# Editing a minibinder against a TIGR01244 family sulfur transferase

The target is a TIGR01244 family sulfur transferase from Alphaproteobacteria, possibly a single domain of the protein.

Target sequence: MDIRPITPDFAASPQISVADVATAAAQGYRTLICNRPDGEEPGQPDWAAIEAAAKAAGMETFFLPVSNAVGLTLDTVEGFEAALANAPKPVLAYCRSGTRSTMAWGVASASTTDPDTLVEAASKFGYDLNGLRPAMDSRRG

The binder is a 67-residue minibinder that presents a helix and a small sheet.

Starting design: MKKSLAEIRQEILKKHFGDKPESFTVLIKKEKNEITLLFTFLNDPKNRYAYAYYDLKTGKIRVERHR

Predicted complex (target, then binder):
Amino acid sequence: MDIRPITPDFAASPQISVADVATAAAQGYRTLICNRPDGEEPGQPDWAAIEAAAKAAGMETFFLPVSNAVGLTLDTVEGFEAALANAPKPVLAYCRSGTRSTMAWGVASASTTDPDTLVEAASKFGYDLNGLRPAMDSRRG
Amino acid sequence: MKKSLAEIRQEILKKHFGDKPESFTVLIKKEKNEITLLFTFLNDPKNRYAYAYYDLKTGKIRVERHR
Repeated sequence: MDIRPITPDFAASPQISVADVATAAAQGYRTLICNRPDGEEPGQPDWAAIEAAAKAAGMETFFLPVSNAVGLTLDTVEGFEAALANAPKPVLAYCRSGTRSTMAWGVASASTTDPDTLVEAASKFGYDLNGLRPAMDSRRG
Repeated sequence: MKKSLAEIRQEILKKHFGDKPESFTVLIKKEKNEITLLFTFLNDPKNRYAYAYYDLKTGKIRVERHR
């Protein structure tokens, strides 16, 4: 399991297993967000199985898929923003590599946090959010 | 006959961005008859981006490129 703690309140991860969920809960993660649509790769755990394990471990869960066919939608940004504001912290989000989770986090957080801060935090783990600055700016109006 | 957001995105990519295989899209704005999509391109050292405005009634596309 390869958790990338972008900030004290938010971490991104590549795909996790069902078994990884209990480990994440034991490490103190209180909320799990899935940004990966079901069925992207053979052998990918279904969200239903991951969610069941997270709920059994006492975590809150959100399914906010981001696909390449659609990209990041307003509904997903608003759902992520609401989770970051209201759900128990720290929050763990995952997709295939952590990139979509980090992108969604960056756009959703931009309404309350300076984009320079968000880009710098993500860069520590190799996530380059510079291309999303126009989207981050659109959240600050 | 309404197109899905995925179909609209793919149409814009095909017609205006050609061979750029690695892009990410953000829905910026949805109005009654127009959506605005931001296109960014992964691994672009110049961090180029573009807005696309799609007319939901006519299918007309307007693209605004930025460097």

The target's site combines a loop, Val66 to Thr73, with helical residues that include Leu74, Met103 and a patch running from Gly131 to Ser138. The binder's helix rests against the loop, its first strand pairs with target Leu72, and its sheet covers target Pro134 and Ala135.

All structures and outcomes here are computational estimates, and none has been measured. Each step edits the best binder so far, called the incumbent, and is compared with it.

## The binder's helix and sheet

Step 1. What does p.Ala6Trp do in the binder's helix?

Prediction: The design ranks worse. Ala6 rests against target Ala69, and with tryptophan there the complex cannot be modelled reliably. The large indole may be hard to accommodate beside the loop.

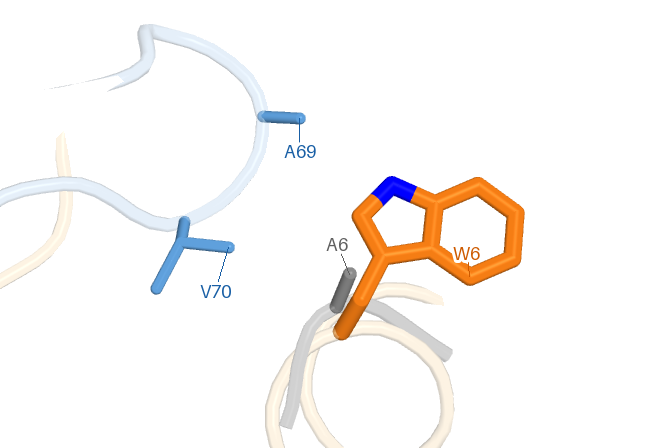
The p.Ala6Trp edit beside target Ala69 and Val70, with the old side chain gray, the new one orange and target residues blue. The close-ups each come from a single predicted structure, whose polar contacts are dashed; the text counts only contacts that most of the models share.

Step 2. How do p.Arg9Glu, p.Ile28Tyr and p.Leu38Trp fare together?

Prediction: The binder is expected to be much weaker. In the incumbent, Arg9 hydrogen-bonds to the backbone of target Asn68, while Ile28 and Leu38 meet target Ala135. Glutamate cannot donate that bond, and two aromatic rings could crowd the target's helix. With no dependable pose, these explanations cannot be separated.

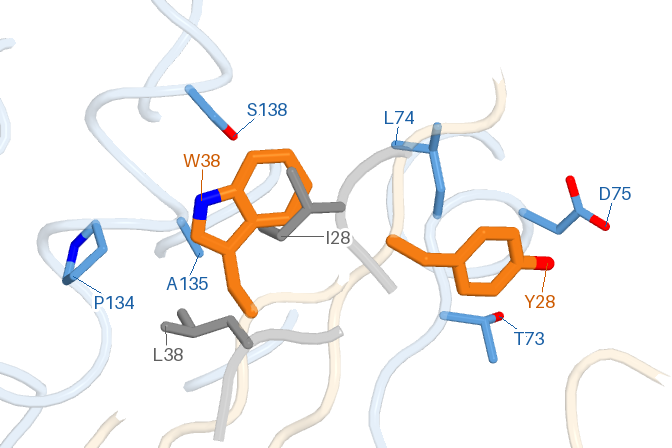
The p.Leu38Trp and p.Ile28Tyr edits with target Leu74, Pro134, Ala135 and Ser138.

Step 3. What follows from p.Thr25Val, p.Leu38Lys and p.Tyr49Phe?

Prediction: The effect is strongly negative, and the binder's placement becomes uncertain. Thr25 pairs with target Leu72 through its backbone, which valine could also do. Lysine brings charge to the nonpolar contact with target Pro134 and Ala135, and phenylalanine removes a hydroxyl nearby. Any of the three could contribute.

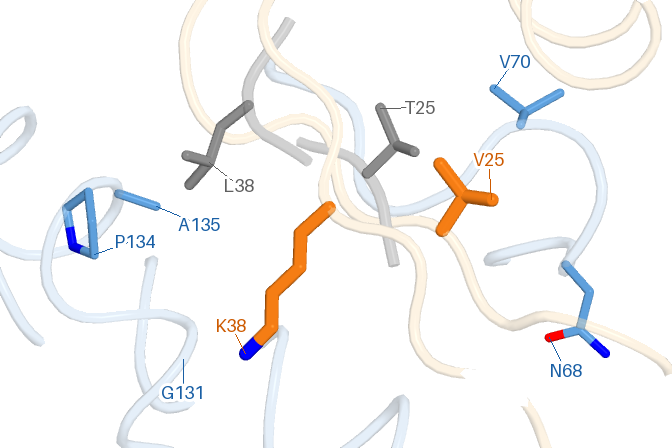
The p.Thr25Val and p.Leu38Lys edits with target Asn68, Val70, Pro134 and Ala135.

Step 4. How does the binder take p.Arg9Trp, p.Thr25Phe and p.Tyr49Phe?

Prediction: It ranks far worse, and no trustworthy complex emerges. Arg9's long, flexible side chain lies along target Val70 and reaches the backbone of Asn68, which a rigid indole might not manage. Position 25 also gains bulk near the loop. The shared p.Tyr49Phe edit is never tested alone, so its role stays open.

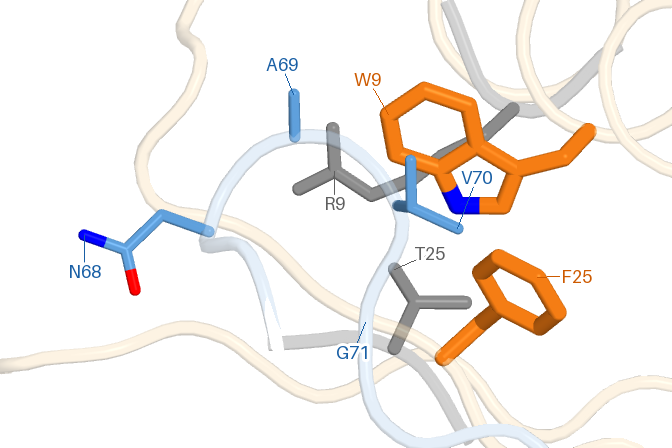
The p.Thr25Phe and p.Arg9Trp edits along target Asn68 to Gly71.

Step 5. What comes of p.Leu5Ile, p.Leu38Ile and p.Tyr49Leu?

Prediction: The design underperforms badly in silico. The original side chains meet target Val70, Pro134 and Ala135, and the variant's arrangement is unresolved. All three replacements are hydrophobic, which suggests that shape matters as well as greasiness.

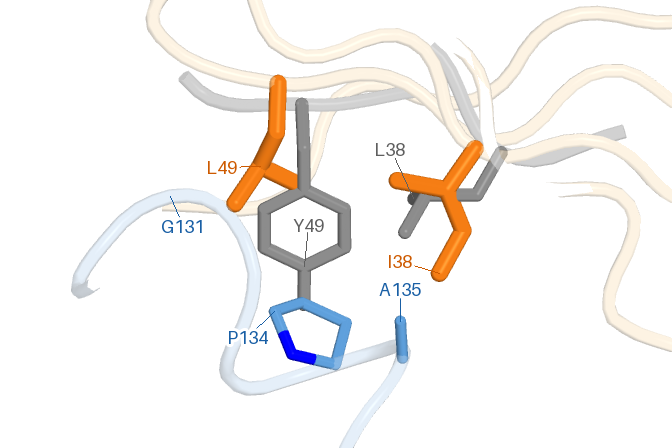
The p.Leu38Ile and p.Tyr49Leu edits with target Gly131, Pro134 and Ala135.

## Contacts with the target's helical patch and loop

Step 6. What does p.Leu38Ala do on the binder's second strand?

Prediction: A weaker binder is expected. Leu38 covers target Pro134 and Ala135, whose compact side chains offer a nonpolar surface. The alanine variant has no reliable pose, but a methyl group is probably too short to maintain that coverage.

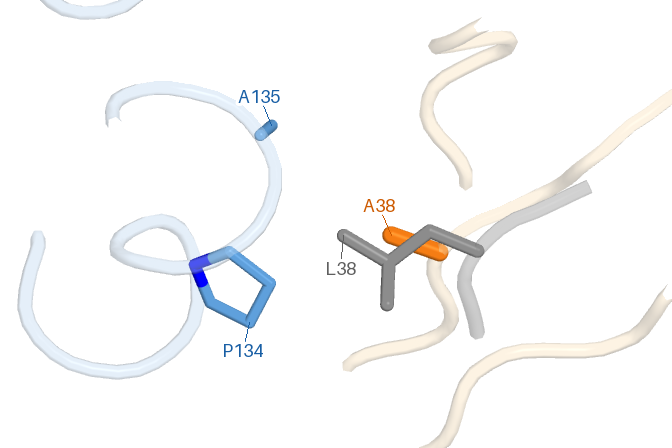
The p.Leu38Ala edit facing target Pro134 and Ala135.

Step 7. How does p.Tyr49Leu behave alone, on the third strand?

Prediction: The design ranks worse, and its docking is uncertain. Tyr49 lies against target Pro134. Aromatic rings often pair well with proline, and leucine lacks that flat face.

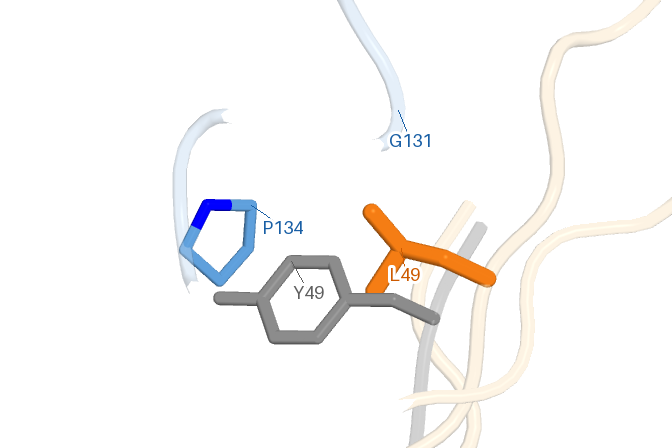
The p.Tyr49Leu edit near target Gly131 and Pro134.

Step 8. What is the effect of p.Val26Leu on the first strand?

Prediction: The effect is negative. Val26 touches both target Leu72 and Ala135, bridging loop and helix. Leucine is longer and less inclined to form a strand. Either property might matter, though the model is too uncertain to tell.

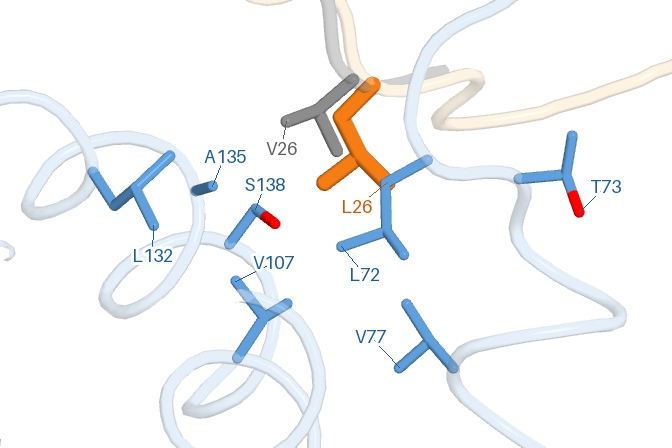
The p.Val26Leu edit among target Leu72, Leu132 and Ala135.

Step 9. And p.Tyr49Arg?

Prediction: It underperforms in silico, with no settled pose. Arginine has a planar tip, but it is charged and flexible, and may cover target Pro134 less well than the tyrosine ring does.

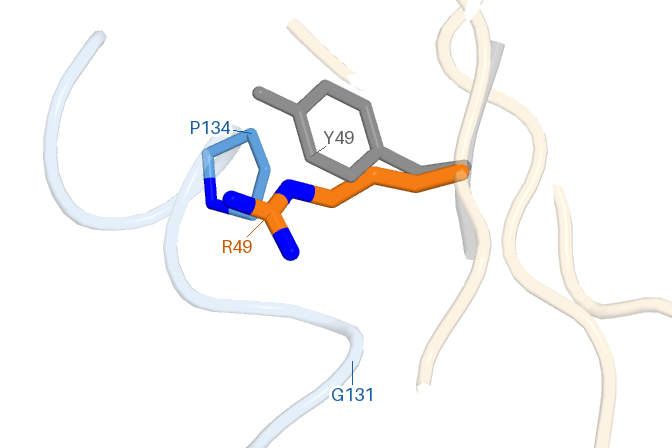
The p.Tyr49Arg edit near target Gly131 and Pro134.

Step 10. What happens with p.Leu5Gln, p.Ala6Gly and p.Val26Met?

Prediction: The binder is expected to be far weaker, and its position is unclear. Glutamine makes the partner of target Val70 polar. Glycine removes the methyl facing target Ala69 and may loosen the binder's helix, while methionine lengthens the side chain between target Leu72 and Ala135. No single edit can be blamed, and the starting design remains the incumbent.

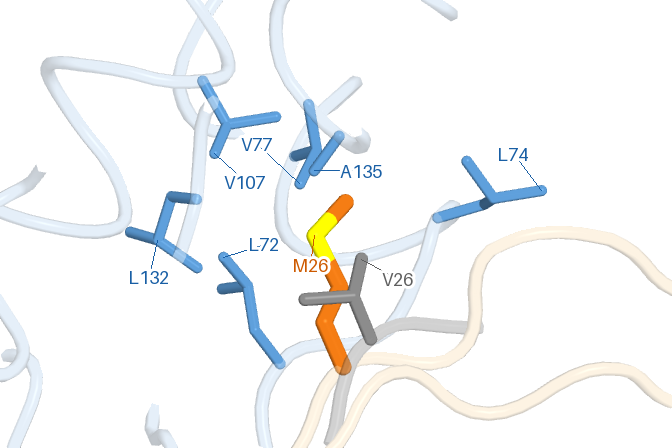
The p.Val26Met edit among target Leu72, Leu132 and Ala135.

## The first strand and its surroundings

Step 11. What does p.Leu27Met do?

Prediction: The design ranks far better and becomes the incumbent. Like leucine, Met27 forms a backbone hydrogen bond with target Leu72 and touches target Leu74. The unbranched side chain may settle more easily, but the unchanged contacts do not explain the gain.

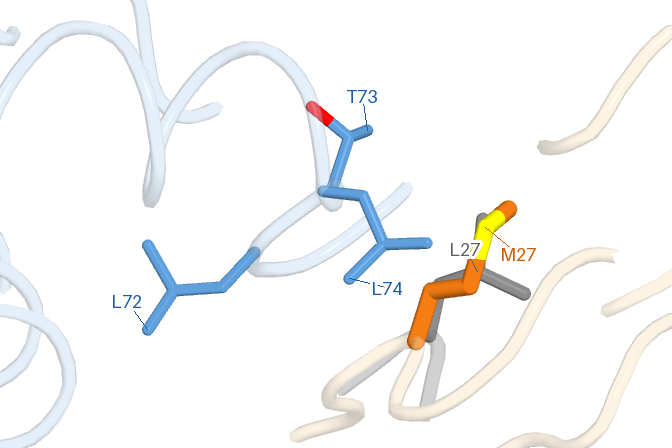
The p.Leu27Met edit beside target Leu72, Thr73 and Leu74.

Step 12. With Met27 in place, how do p.Ala6Leu, p.Lys30Met and p.Thr40His fare?

Prediction: The effect is strongly negative. Leu6 reaches target Val70 as well as Ala69, and Met30 only grazes target Leu74, as lysine does. His40 keeps threonine's contact with target Gly131 and adds Leu132, while binder Phe24 loses its hold on Leu132. Histidine may be displacing Phe24, although this step does not isolate it. Extra contacts need not improve a design.

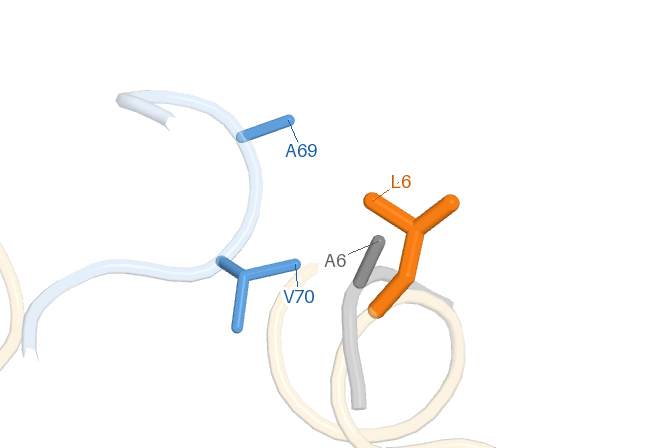
The p.Ala6Leu edit beside target Ala69 and Val70.

Step 13. What results from p.Lys20Tyr, p.Met27Tyr and p.Lys32Pro?

Prediction: The design outperforms the incumbent in silico, and all three edits carry forward. Tyr27 retains the backbone pairing with target Leu72 and gives up Leu74. It now lies against target Val70, Gly71 and Thr73 and hydrogen-bonds to the Val70 backbone, while binder Phe24 lets go of Gly71. A ring bearing a hydroxyl plausibly suits a loop with exposed backbone.

Binder loop positions 20 and 32 have no lasting target contact before or after. They could still affect the fold, so the gain belongs to the set.

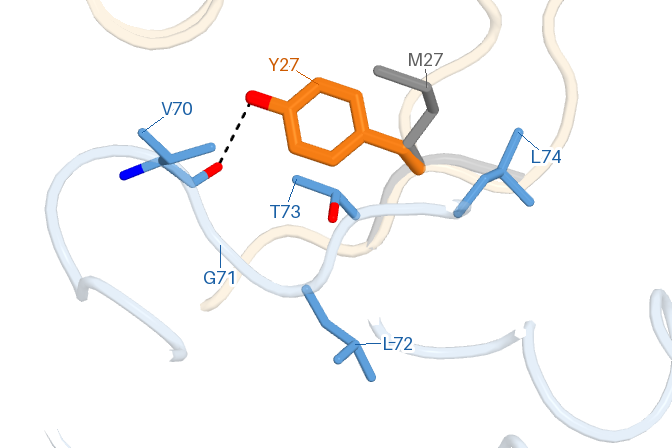
The p.Met27Tyr edit along target Val70 to Leu74.

## The binder's loops and helix

Step 14. What does p.Asn47Lys do in a binder loop?

Prediction: The ranking is about the same. Neither side chain engages the target consistently, so the added charge apparently has little to act on. Asn47 stays.

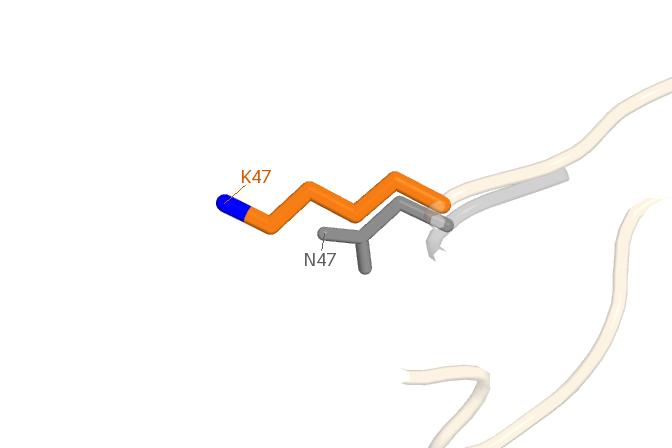
The p.Asn47Lys edit, with no target residue close enough to draw.

Step 15. What about p.Ser4Thr, just before the binder's helix?

Prediction: The effect is essentially neutral. Both residues are small, carry a hydroxyl and make no persistent target contact. The incumbent keeps serine.

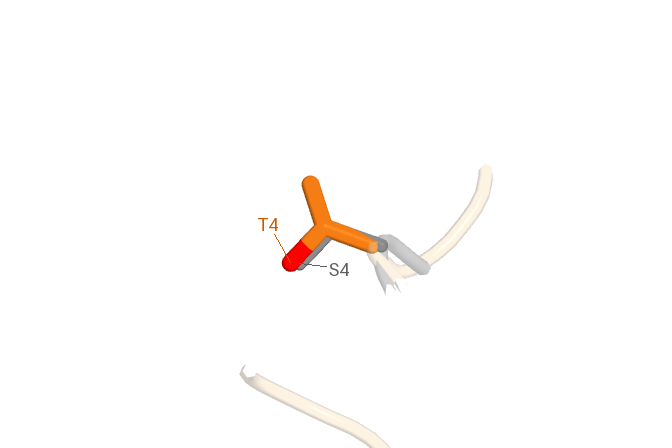
The p.Ser4Thr edit, with no target residue in close range.

Step 16. How does p.Ala6Leu behave alone?

Prediction: The design performs comparably in silico, and Ala6 stays. Leucine trades contact with target Ala69 for Val70, one nonpolar partner for another. Position 6 thus tolerates moderate growth. This casts suspicion on the other edits in step 12, although the incumbent has since changed.

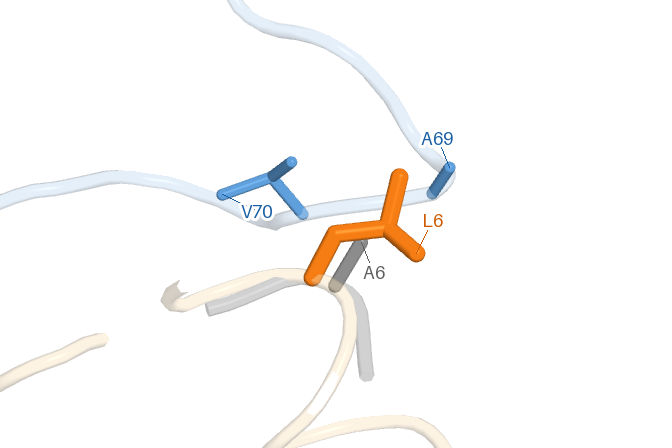
The p.Ala6Leu edit with target Ala69 and Val70.

Step 17. What is the effect of p.Asn43Lys?

Prediction: The binder is expected to be about as strong as before, and the edit is not kept. This binder loop position has no stable target partner as either asparagine or lysine.

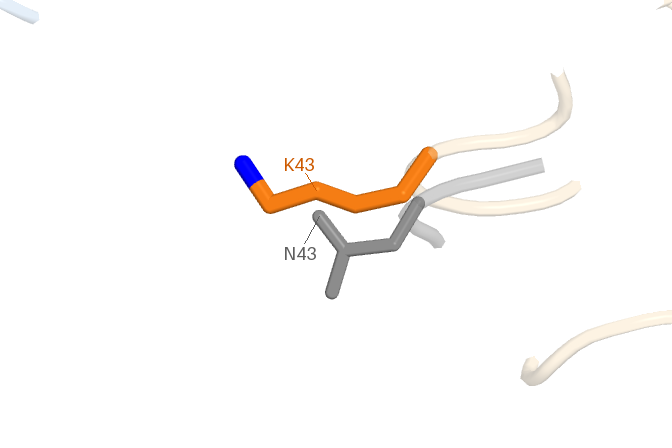
The p.Asn43Lys edit, with no target residue near enough to show.

## Opposite target Pro134 and Val70

Step 18. How does p.Tyr49Met fare?

Prediction: It ranks far worse. Met49 does not sustain tyrosine's contact with target Pro134, and binder Ile28 also loses target Ser138, suggesting a shift along the helical patch. Leucine, arginine and methionine all fall short here, consistent with a preference for an aromatic ring.

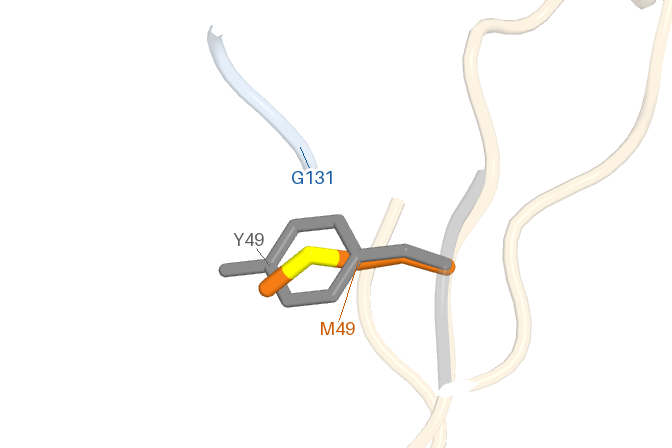
The p.Tyr49Met edit near target Gly131, with the old binder laid onto the new pose.

Step 19. What does p.Leu5Phe do?

Prediction: A much weaker binder is expected. Leu5 sits against target Val70, whereas Phe5 finds no regular partner, and binder Tyr27 loses contact with target Gly71. The rigid ring may fit poorly where the binder's helix and strand flank the loop.

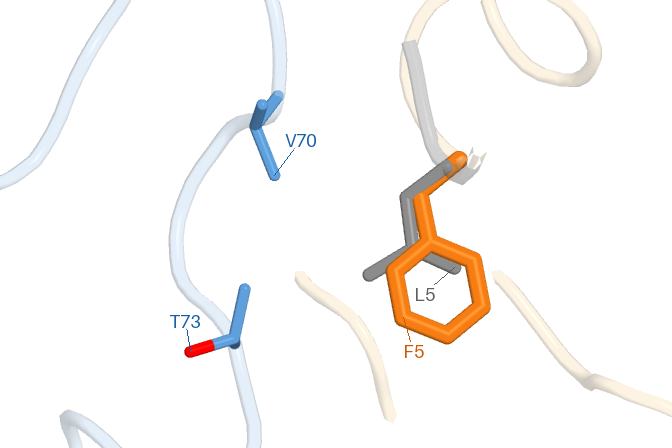
The p.Leu5Phe edit near target Val70 and Thr73.

## What this target wants from a binder

The best design comes from step 13 and differs from the start by p.Lys20Tyr, p.Leu27Tyr and p.Lys32Pro. It ranks far better than the starting design, and its interface is predicted with confidence.

Final design: MKKSLAEIRQEILKKHFGDYPESFTVYIKKEPNEITLLFTFLNDPKNRYAYAYYDLKTGKIRVERHR

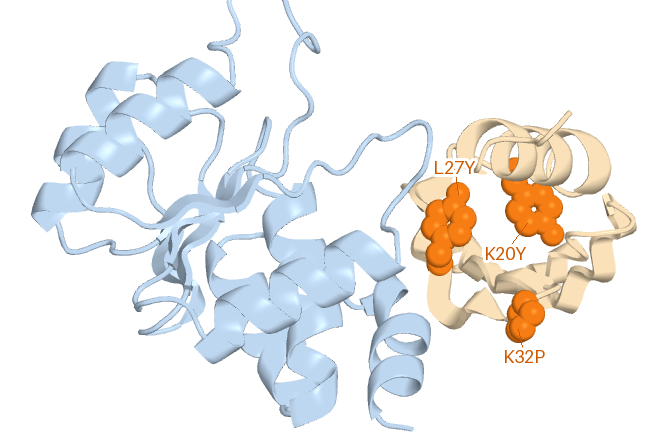
The whole final complex, with the target pale blue, the binder pale orange and side chains that differ from the start as orange spheres.

Along the target's loop, the predictions favor a strand paired with Leu72 through the backbones of binder positions 25 and 27. At 27, methionine is strongly preferred to leucine, and the best design carries tyrosine, which offers both a ring and a hydrogen bond. The binder's helix contributes Leu5 against target Val70, alanine or leucine at 6, and Arg9, which in the final model hydrogen-bonds to the backbones of target Asn68 and Ala69.

Over the target's helices, the predictions favor closely fitted hydrophobic side chains: valine at binder position 26 between target Leu72 and Ala135, leucine at 38 over Pro134 and Ala135, and tyrosine at 49 against Pro134. Binder Phe24 meets target Val66, Leu72, Met103 and Leu132, and binder Ile28 meets target Ala135 and Ser138, though neither is edited alone.

The predictions argue against phenylalanine at binder position 5, tryptophan at 6, leucine at 26, alanine at 38 and the nonaromatic replacements tried at 49. The edits at loop positions 4, 43 and 47, which lack steady target contacts, make little predicted difference.